# Fitting a minibinder to the helices and strands of a DUF6538 protein

The surface this minibinder covers is mostly helical, with exposed hydrophobic side chains among charged ones, a short loop between helices and a patch of strands to one side. It belongs to a DUF6538 domain-containing protein from Camelimonas lactis. Every structure and binding effect here is computed, not measured.

Target sequence: MVLSMARPFKHPKTGMYWFRRVVPKDLQALVGKREERRSLRTKDPAKAREAHSAVAAEVEAHWAALRSPALTLNNREIVALAGTVYAEMVAQFAGEPGSPSTWDHVLRIDQEFRQAGKLEEWNGAMVDTLLRRKALHVDATTRARLYDHESPRLSVP

Starting binder, 67 residues: MIELFLKYFNKTDRKIFKYLFGKIQNRVKKGDYPISFEDIKKIAKKRKVKDVNAILYLLFKYFPGYL

The two are predicted to dock like this:
């Protein structure tokens, strides 16, 4: 177990390395799967070992958070977390910030998903990624509020 | 629910978004290398996409950990 947990898994057909770890039985219902698998996005053994260590640390921190009681975050904490997502998006677009018409499209799209009651579908991947990276376990009410605040840049005065 | 936002894009932008979405989705399933924002920008500009940043925003929403 220890040796297999310390080594990337090399896919036999592609040569791509993967992180692979059995989810502890007590966490399988919360995680929703029996095994955590993530591509390390490299065919280089040395880079794979570095990426594996980083992913293992993130996974272990997230699992530790899931063993703690679910948190209810207040509005200030939710806005701060949503601002983290906004900062990441700004960094991705830093060289080419959108035009005013681009952000009008973004607003209309977000509103369409809100009006359809589909904010979880629209923002779920972003929220899940955020919670994993921050090693946070939050209750359903907090999760729903994060879906609602995913676009804090639109409400900033 | 891709159709909820495609009505705000012209025909070219819709076509290129669908192409990029499928390309990225397939690479995610295979555990392949990420496609950089720069490569996506180059493809979109070469194909004369009108609103490149809106397409990037949509792709980021669907694939936040991949791009």
């Amino acid at each position: 177990m220890v040796l297999s947990m310390a080594r990337p898994f090399k896919h036999p057909k592609t040569g791509m390395y993967w992180f692979r770890r059995v989810v502890p039985k007590d966490l399988q219902a919360l995680v929703g799967k029996r095994e955590e698998r993530r591509s390390l996005r490299t065919k280089d053994p040395a880079k794979a070992r570095e990426a594996h260590s980083a992913v293992a640390a993130e996974v272990e921190a997230h699992w530790a958070a899931l063993r703690s009681p679910a948190l209810t975050l207040n509005n200030r904490e939710i806005v701060a977390l949503a601002g983290t997502v906004y900062a990441e998006m700004v960094a991705q677009f830093a060289g080419e910030p959108g035009s005013p018409s681009t952000w009008d499209h973004v607003l209309r799209i977000d509103q369409e998903f809100r009006q359809a009651g589909k904010l979880e579908e629209w923002n779920g991947a972003m929220v899940d990624t955020l919670l994993r990276r921050k090693a946070l376990h939050v209750d359903a009410t907090t999760r729903a509020r994060l879906y609602d605040h995913e676009s804090p840049r639109l409400s900033v005065p | 629910m891709i159709e909820l936002f495609l009505k705000y894009f012209n025909k070219t932008d819709r076509k290129i978004f669908k192409y990029l979405f499928g390309k990225i989705q397939n690479r995610v399933k295979k555990g392949d290398y990420p496609i950089s924002f720069e490569d996506i920008k180059k493809i979109a500009k070469k194909r004369k996409v009108k609103d490149v940043n809106a397409i990037l925003y949509l792709l980021f929403k669907y694939f936040p950990g991949y791009l």

Changes always refer to the binder, and each candidate is built from and compared with the best design so far.

## Helix 4 and the strand-facing loop

The first candidate, L56E in helix 4, leaves computed binding about level. Glutamate keeps leucine's contact with target F93, but brings a like charge near target E96, which loses its salt bridge to binder K45.

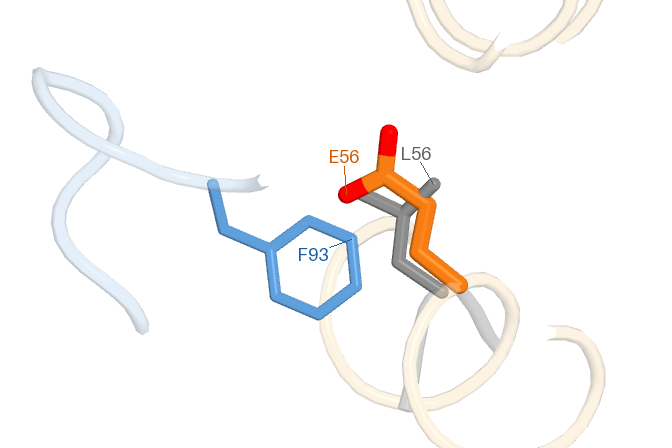
L56E beside target F93, with the old side chain gray, the new one orange and target residues blue. Dashes in these pictures mark polar contacts in a single prediction; only those that persist from model to model count as bonds in the text.

P34H also makes little difference to computed binding. This loop position still touches target R41 and adds target S39, while binder Y33 loses contacts, perhaps offsetting the gain.

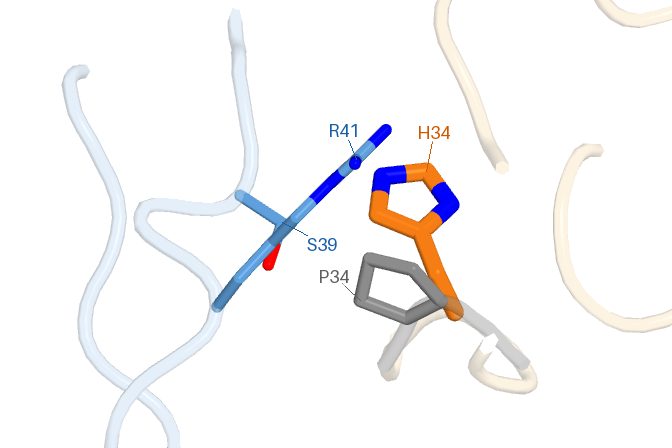
P34H with target S39 and R41, the old binder laid onto the new pose.

With F37H+L58E+F60L+Y66D, computed binding holds steady. Binder H37 and E58 form hydrogen bonds to target Q92 and H105, respectively, while position 58 loses target I109 and position 60 loses target M126. Polar gains may balance hydrophobic losses.

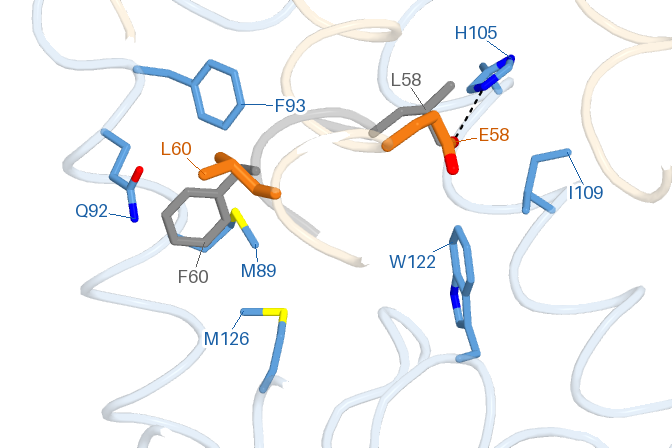
F60L and L58E among target M89, Q92, H105, I109, W122 and M126.

Y57H+L58Y+K61P sends computed binding sharply down, and no reliable pose emerges. The original helix 4 residues covered target M89, V106, I109 and W122. Proline may disrupt that helix, though the three changes cannot be separated.

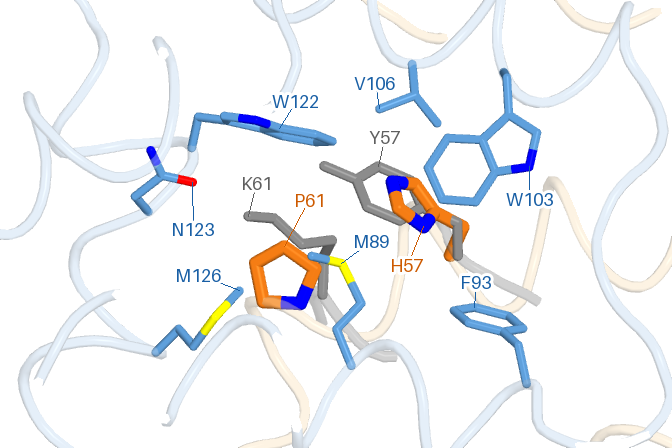
Y57H and K61P near target M89, V106, W122 and N123.

Computed binding goes down with Y33I+D51A+L56I+F60D, again without a trustworthy pose. Alanine cannot make binder D51's hydrogen bonds to target T102 and H105, and aspartate puts a charge where phenylalanine met target M89 and M126. Either could be costly.

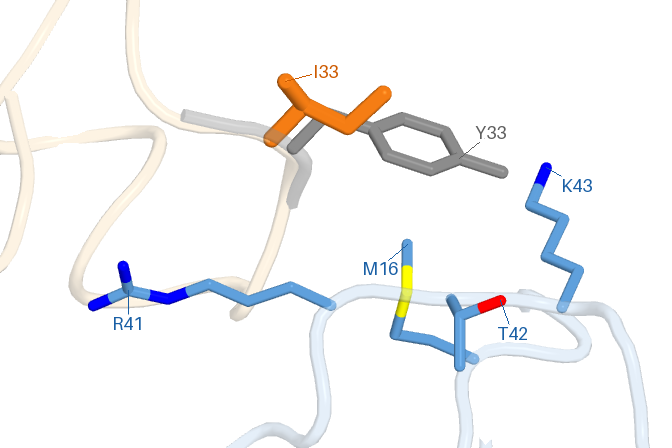
Y33I near target M16, R41 and K43, the variant laid onto the earlier pose.

## Around the target's loop and strands

N53T, in helix 4, raises computed binding and becomes the best design so far. Asparagine only grazed the target's loop. Threonine nestles against target E96, P97, G98 and T102 and hydrogen-bonds to the backbone of E96 and G98. Its compact shape and hydroxyl seem well suited to exposed backbone.

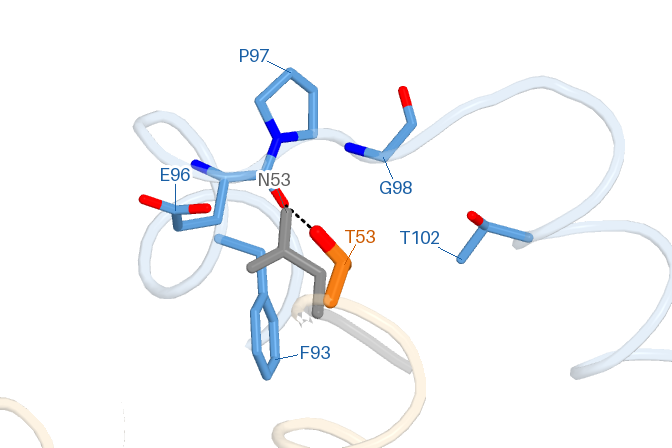
N53T with target E96, P97, G98 and T102, the old binder laid onto the new pose.

For P34W+F37Y+K61V+G65Y, computed binding drops. Binder W34 meets target W18, as proline now does, and Y65 gains little. Binder Y37 loses target Q92, and V61 gives up lysine's hydrogen bond to target N123, so added bulk apparently fails to repay the losses.

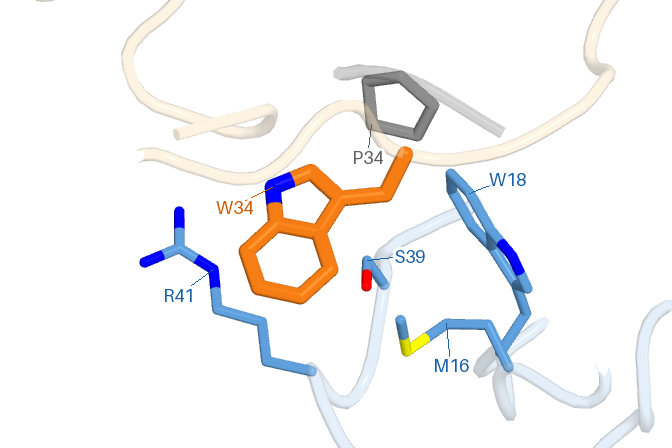
P34W near target M16 and W18, the old binder laid onto the new pose.

Y33E lifts computed binding and is carried forward. By this stage tyrosine lies against target H11 and W18. Glutamate keeps W18, reaches M16 and hydrogen-bonds to S39. An acid plausibly suits a patch bordered by target R37 and R41.

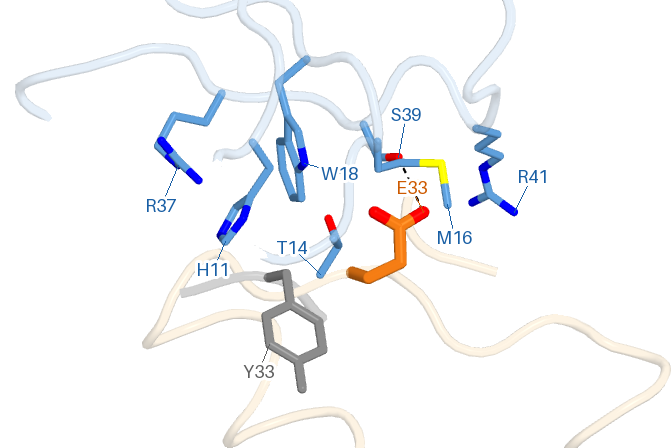
Y33E among target H11, M16, W18 and S39.

D32W+F37W+T53L lowers computed binding. Neither tryptophan finds a new partner. Leucine reaches target F93 and W103 but loses T102, and it has no hydroxyl to offer the loop backbone, a possible reason for the decline.

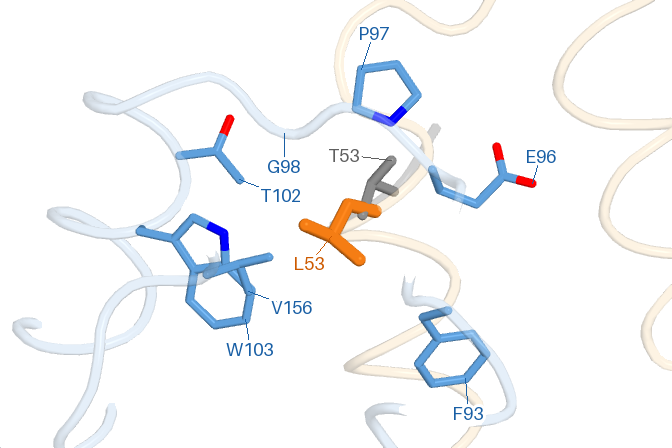
T53L with target F93, E96, G98, T102 and W103.

Computed binding falls steeply with F9N+D51T+K61I+P64F, leaving the pose uncertain. The replaced residues touched target I109, T102, W122, N123, A125 and M126, so the damage cannot be traced to one site.

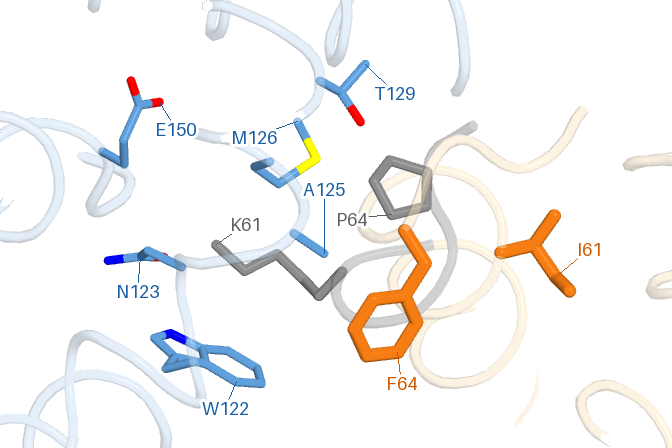
K61I and P64F near target W122, N123, A125 and M126, the variant laid onto the earlier pose.

I2K+E33Q+K41H+P64F likewise takes computed binding far down. Binder position 2 stays off the interface, Q33 trades target S39 for the backbone of target R41, and H41 loses the salt bridge to target E96. Binder F64 spreads toward target V85, E88 and R133, but more contact evidently need not mean a better fit.

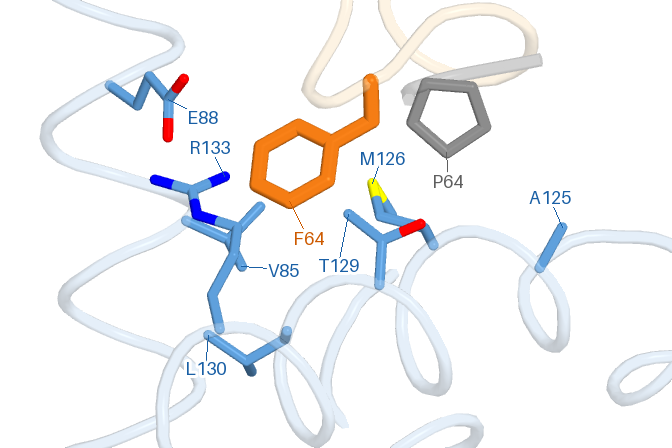
P64F among target V85, E88, M126, T129 and R133.

With M1D+G31W+E33I+P34T, computed binding declines. Binder D1 remains peripheral, W31 lies broadly across target F9, H11, W18, R20 and R37, and T34 shifts to target M16. Isoleucine cannot keep the hydrogen bond to target S39, which may outweigh the new coverage.

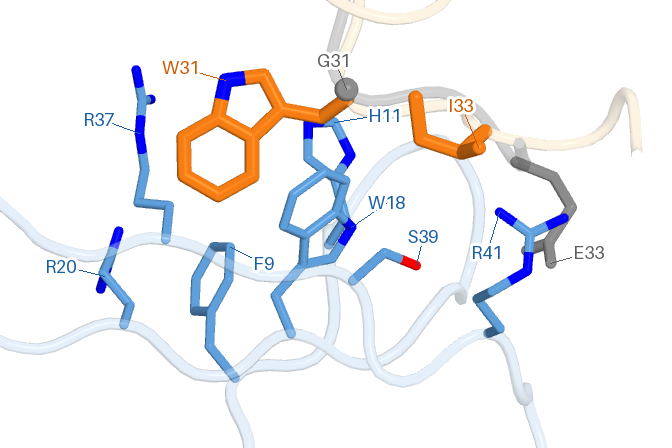
G31W and E33I near target W18, R20, R37 and S39, the old binder laid onto the new pose.

## Across the target's helices

K41R+A54L+L58I drives computed binding sharply up, and all three changes are kept. Binder R41 preserves the salt bridge to target E96, and I58 stays against target W122. Leucine 54 reaches target H105, where alanine merely brushed T102. Filling that space may help, but no change is tested alone.

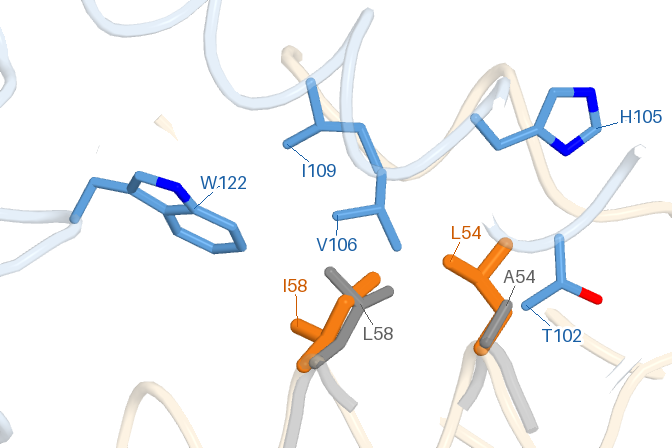
L58I and A54L with target T102, H105, I109 and W122.

Y8K, in helix 1, brings computed binding down. Tyrosine lay across target H105, R108 and I109 and hydrogen-bonded to E112. Lysine forms a salt bridge with E112, but binder K7 loses its own. The ring's coverage thus seems to be surrendered for no net gain in charge pairing.

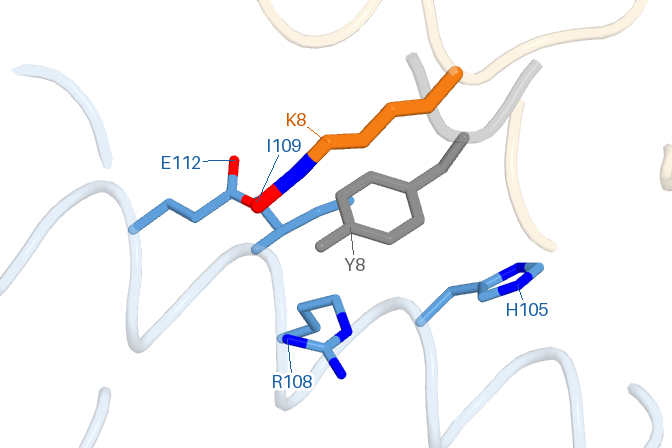
Y8K beside target H105, R108, I109 and E112.

Computed binding plunges with R41H+I58Y+L67Y. Histidine reduces the salt bridge with target E96 to a hydrogen bond, while binder Y67 keeps the same backbone contact. Binder Y58 adds target I109, yet T53 loses target F93 and E96, suggesting that the larger ring may unseat helix 4.

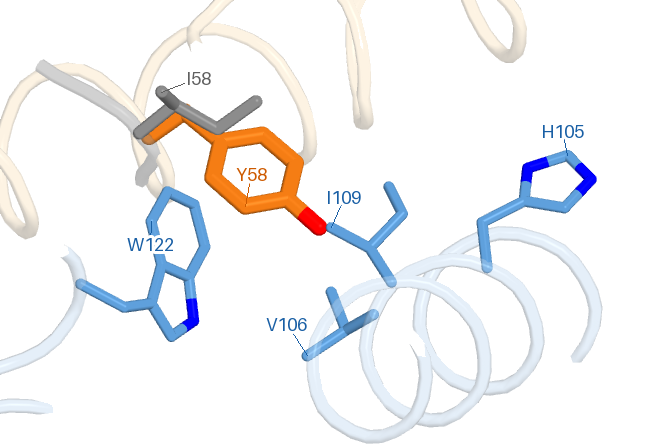
I58Y among target H105, V106, I109 and W122.

F5E+K7S+F37Y reduces computed binding. Binder E5 loses target I109 and sets a charge against target F113 and W122, while S7 abandons the salt bridge to target E112. Binder Y37 also slips off target F93. Each loss could contribute.

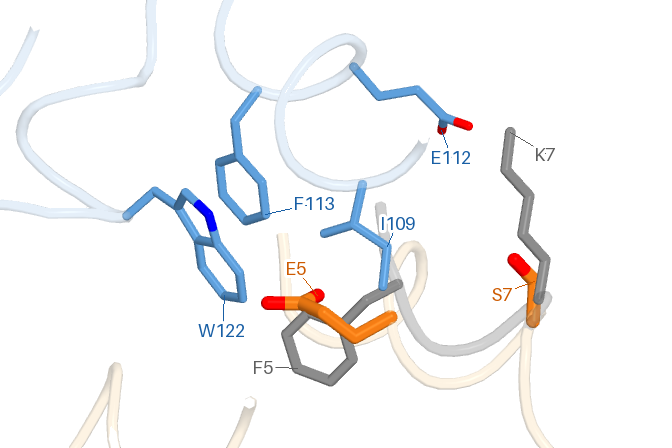
F5E and K7S with target I109, E112, F113 and W122.

L4I+F37M+I40L+L54F leaves computed binding essentially unchanged. Binder I4 and M37 keep their predecessors' partners, and L40 stays clear of the target. Binder F54 extends to target T102, V106 and I109, but D51 and T53 lose packing against T102, possibly cancelling the benefit.

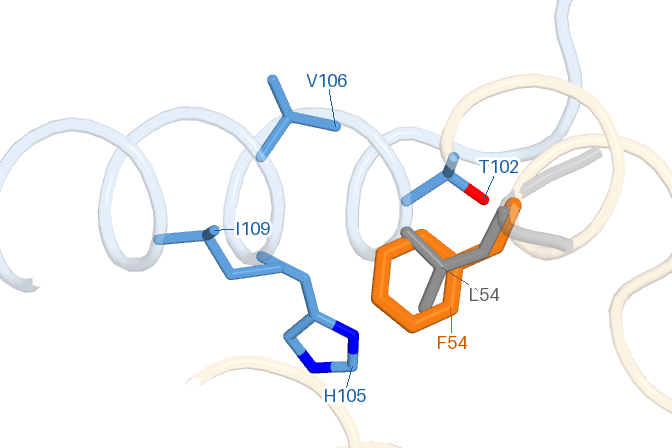
L54F with target T102, H105, V106 and I109.

Y62I hardly moves computed binding. Tyrosine rested on target W122 and hydrogen-bonded to E121, whereas isoleucine only skims W122 and A125. Those tyrosine contacts appear dispensable.

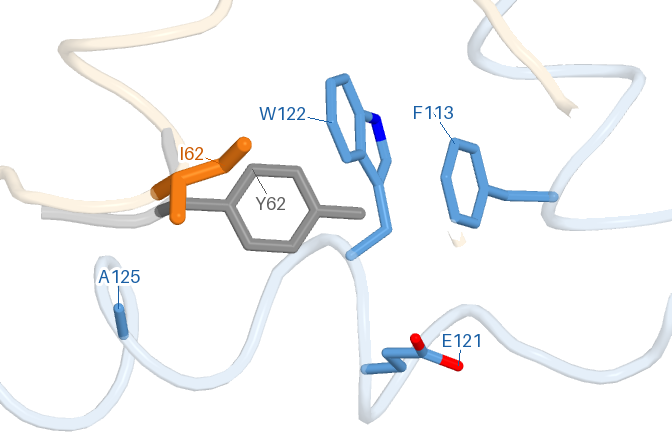
Y62I near target E121, W122 and A125.

I35P+Y57F+F60K+G65Q raises computed binding and is kept. Binder F57 retains target M89, F93, W103 and V106 without a hydroxyl. Binder K60 gives up target F93 and M126 but stays on M89 and hydrogen-bonds to Q92. Binder P35 and Q65 make only glancing contact, while E33 gains a salt bridge to target R41. The credit could lie with any of the four.

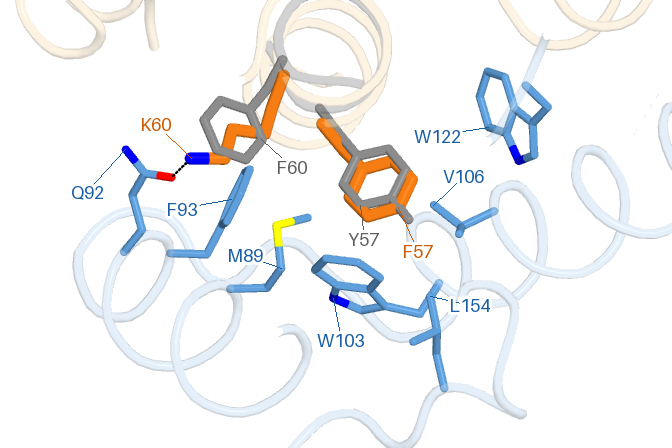
Y57F and F60K among target M89, Q92, F93, W103 and V106.

## The whole interface

That candidate is the best overall, with a confidently modelled interface and computed binding far above the start. It carries Y33E, I35P, K41R, N53T, A54L, Y57F, L58I, F60K and G65Q.

Final binder: MIELFLKYFNKTDRKIFKYLFGKIQNRVKKGDEPPSFEDIRKIAKKRKVKDVTLILFILKKYFPQYL

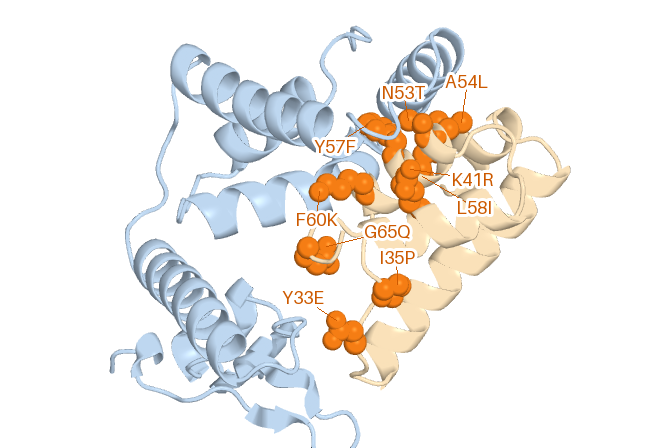
The final complex, with the target pale blue, the binder pale orange and changed side chains as orange spheres.

## What this target wants

The clearest preferences in the predictions come from single changes: threonine at binder position 53 for the backbone of target E96 and G98, glutamate at 33 for target S39 and its basic surroundings, and tyrosine over lysine at 8 for target H105, R108 and I109.

Grouped changes give softer evidence. The predictions favor hydrophobic side chains at binder positions 5, 54, 57 and 58, covering target I109, F113, H105, F93, W103 and W122. They also favor polar partners around that core: lysine at binder 7 for target E112, arginine at 41 for target E96, and lysines at 60 and 61 for target Q92 and N123. Binder positions 56 and 62 look more forgiving.

The changes to avoid are those that recur in candidates with lower computed binding: histidine at binder 41, tyrosine at 37 or 58, phenylalanine at 64, and loss of glutamate 33 or lysine 61. Extra bulk is a poor bet here when an existing hydrogen bond or salt bridge is lost alongside it.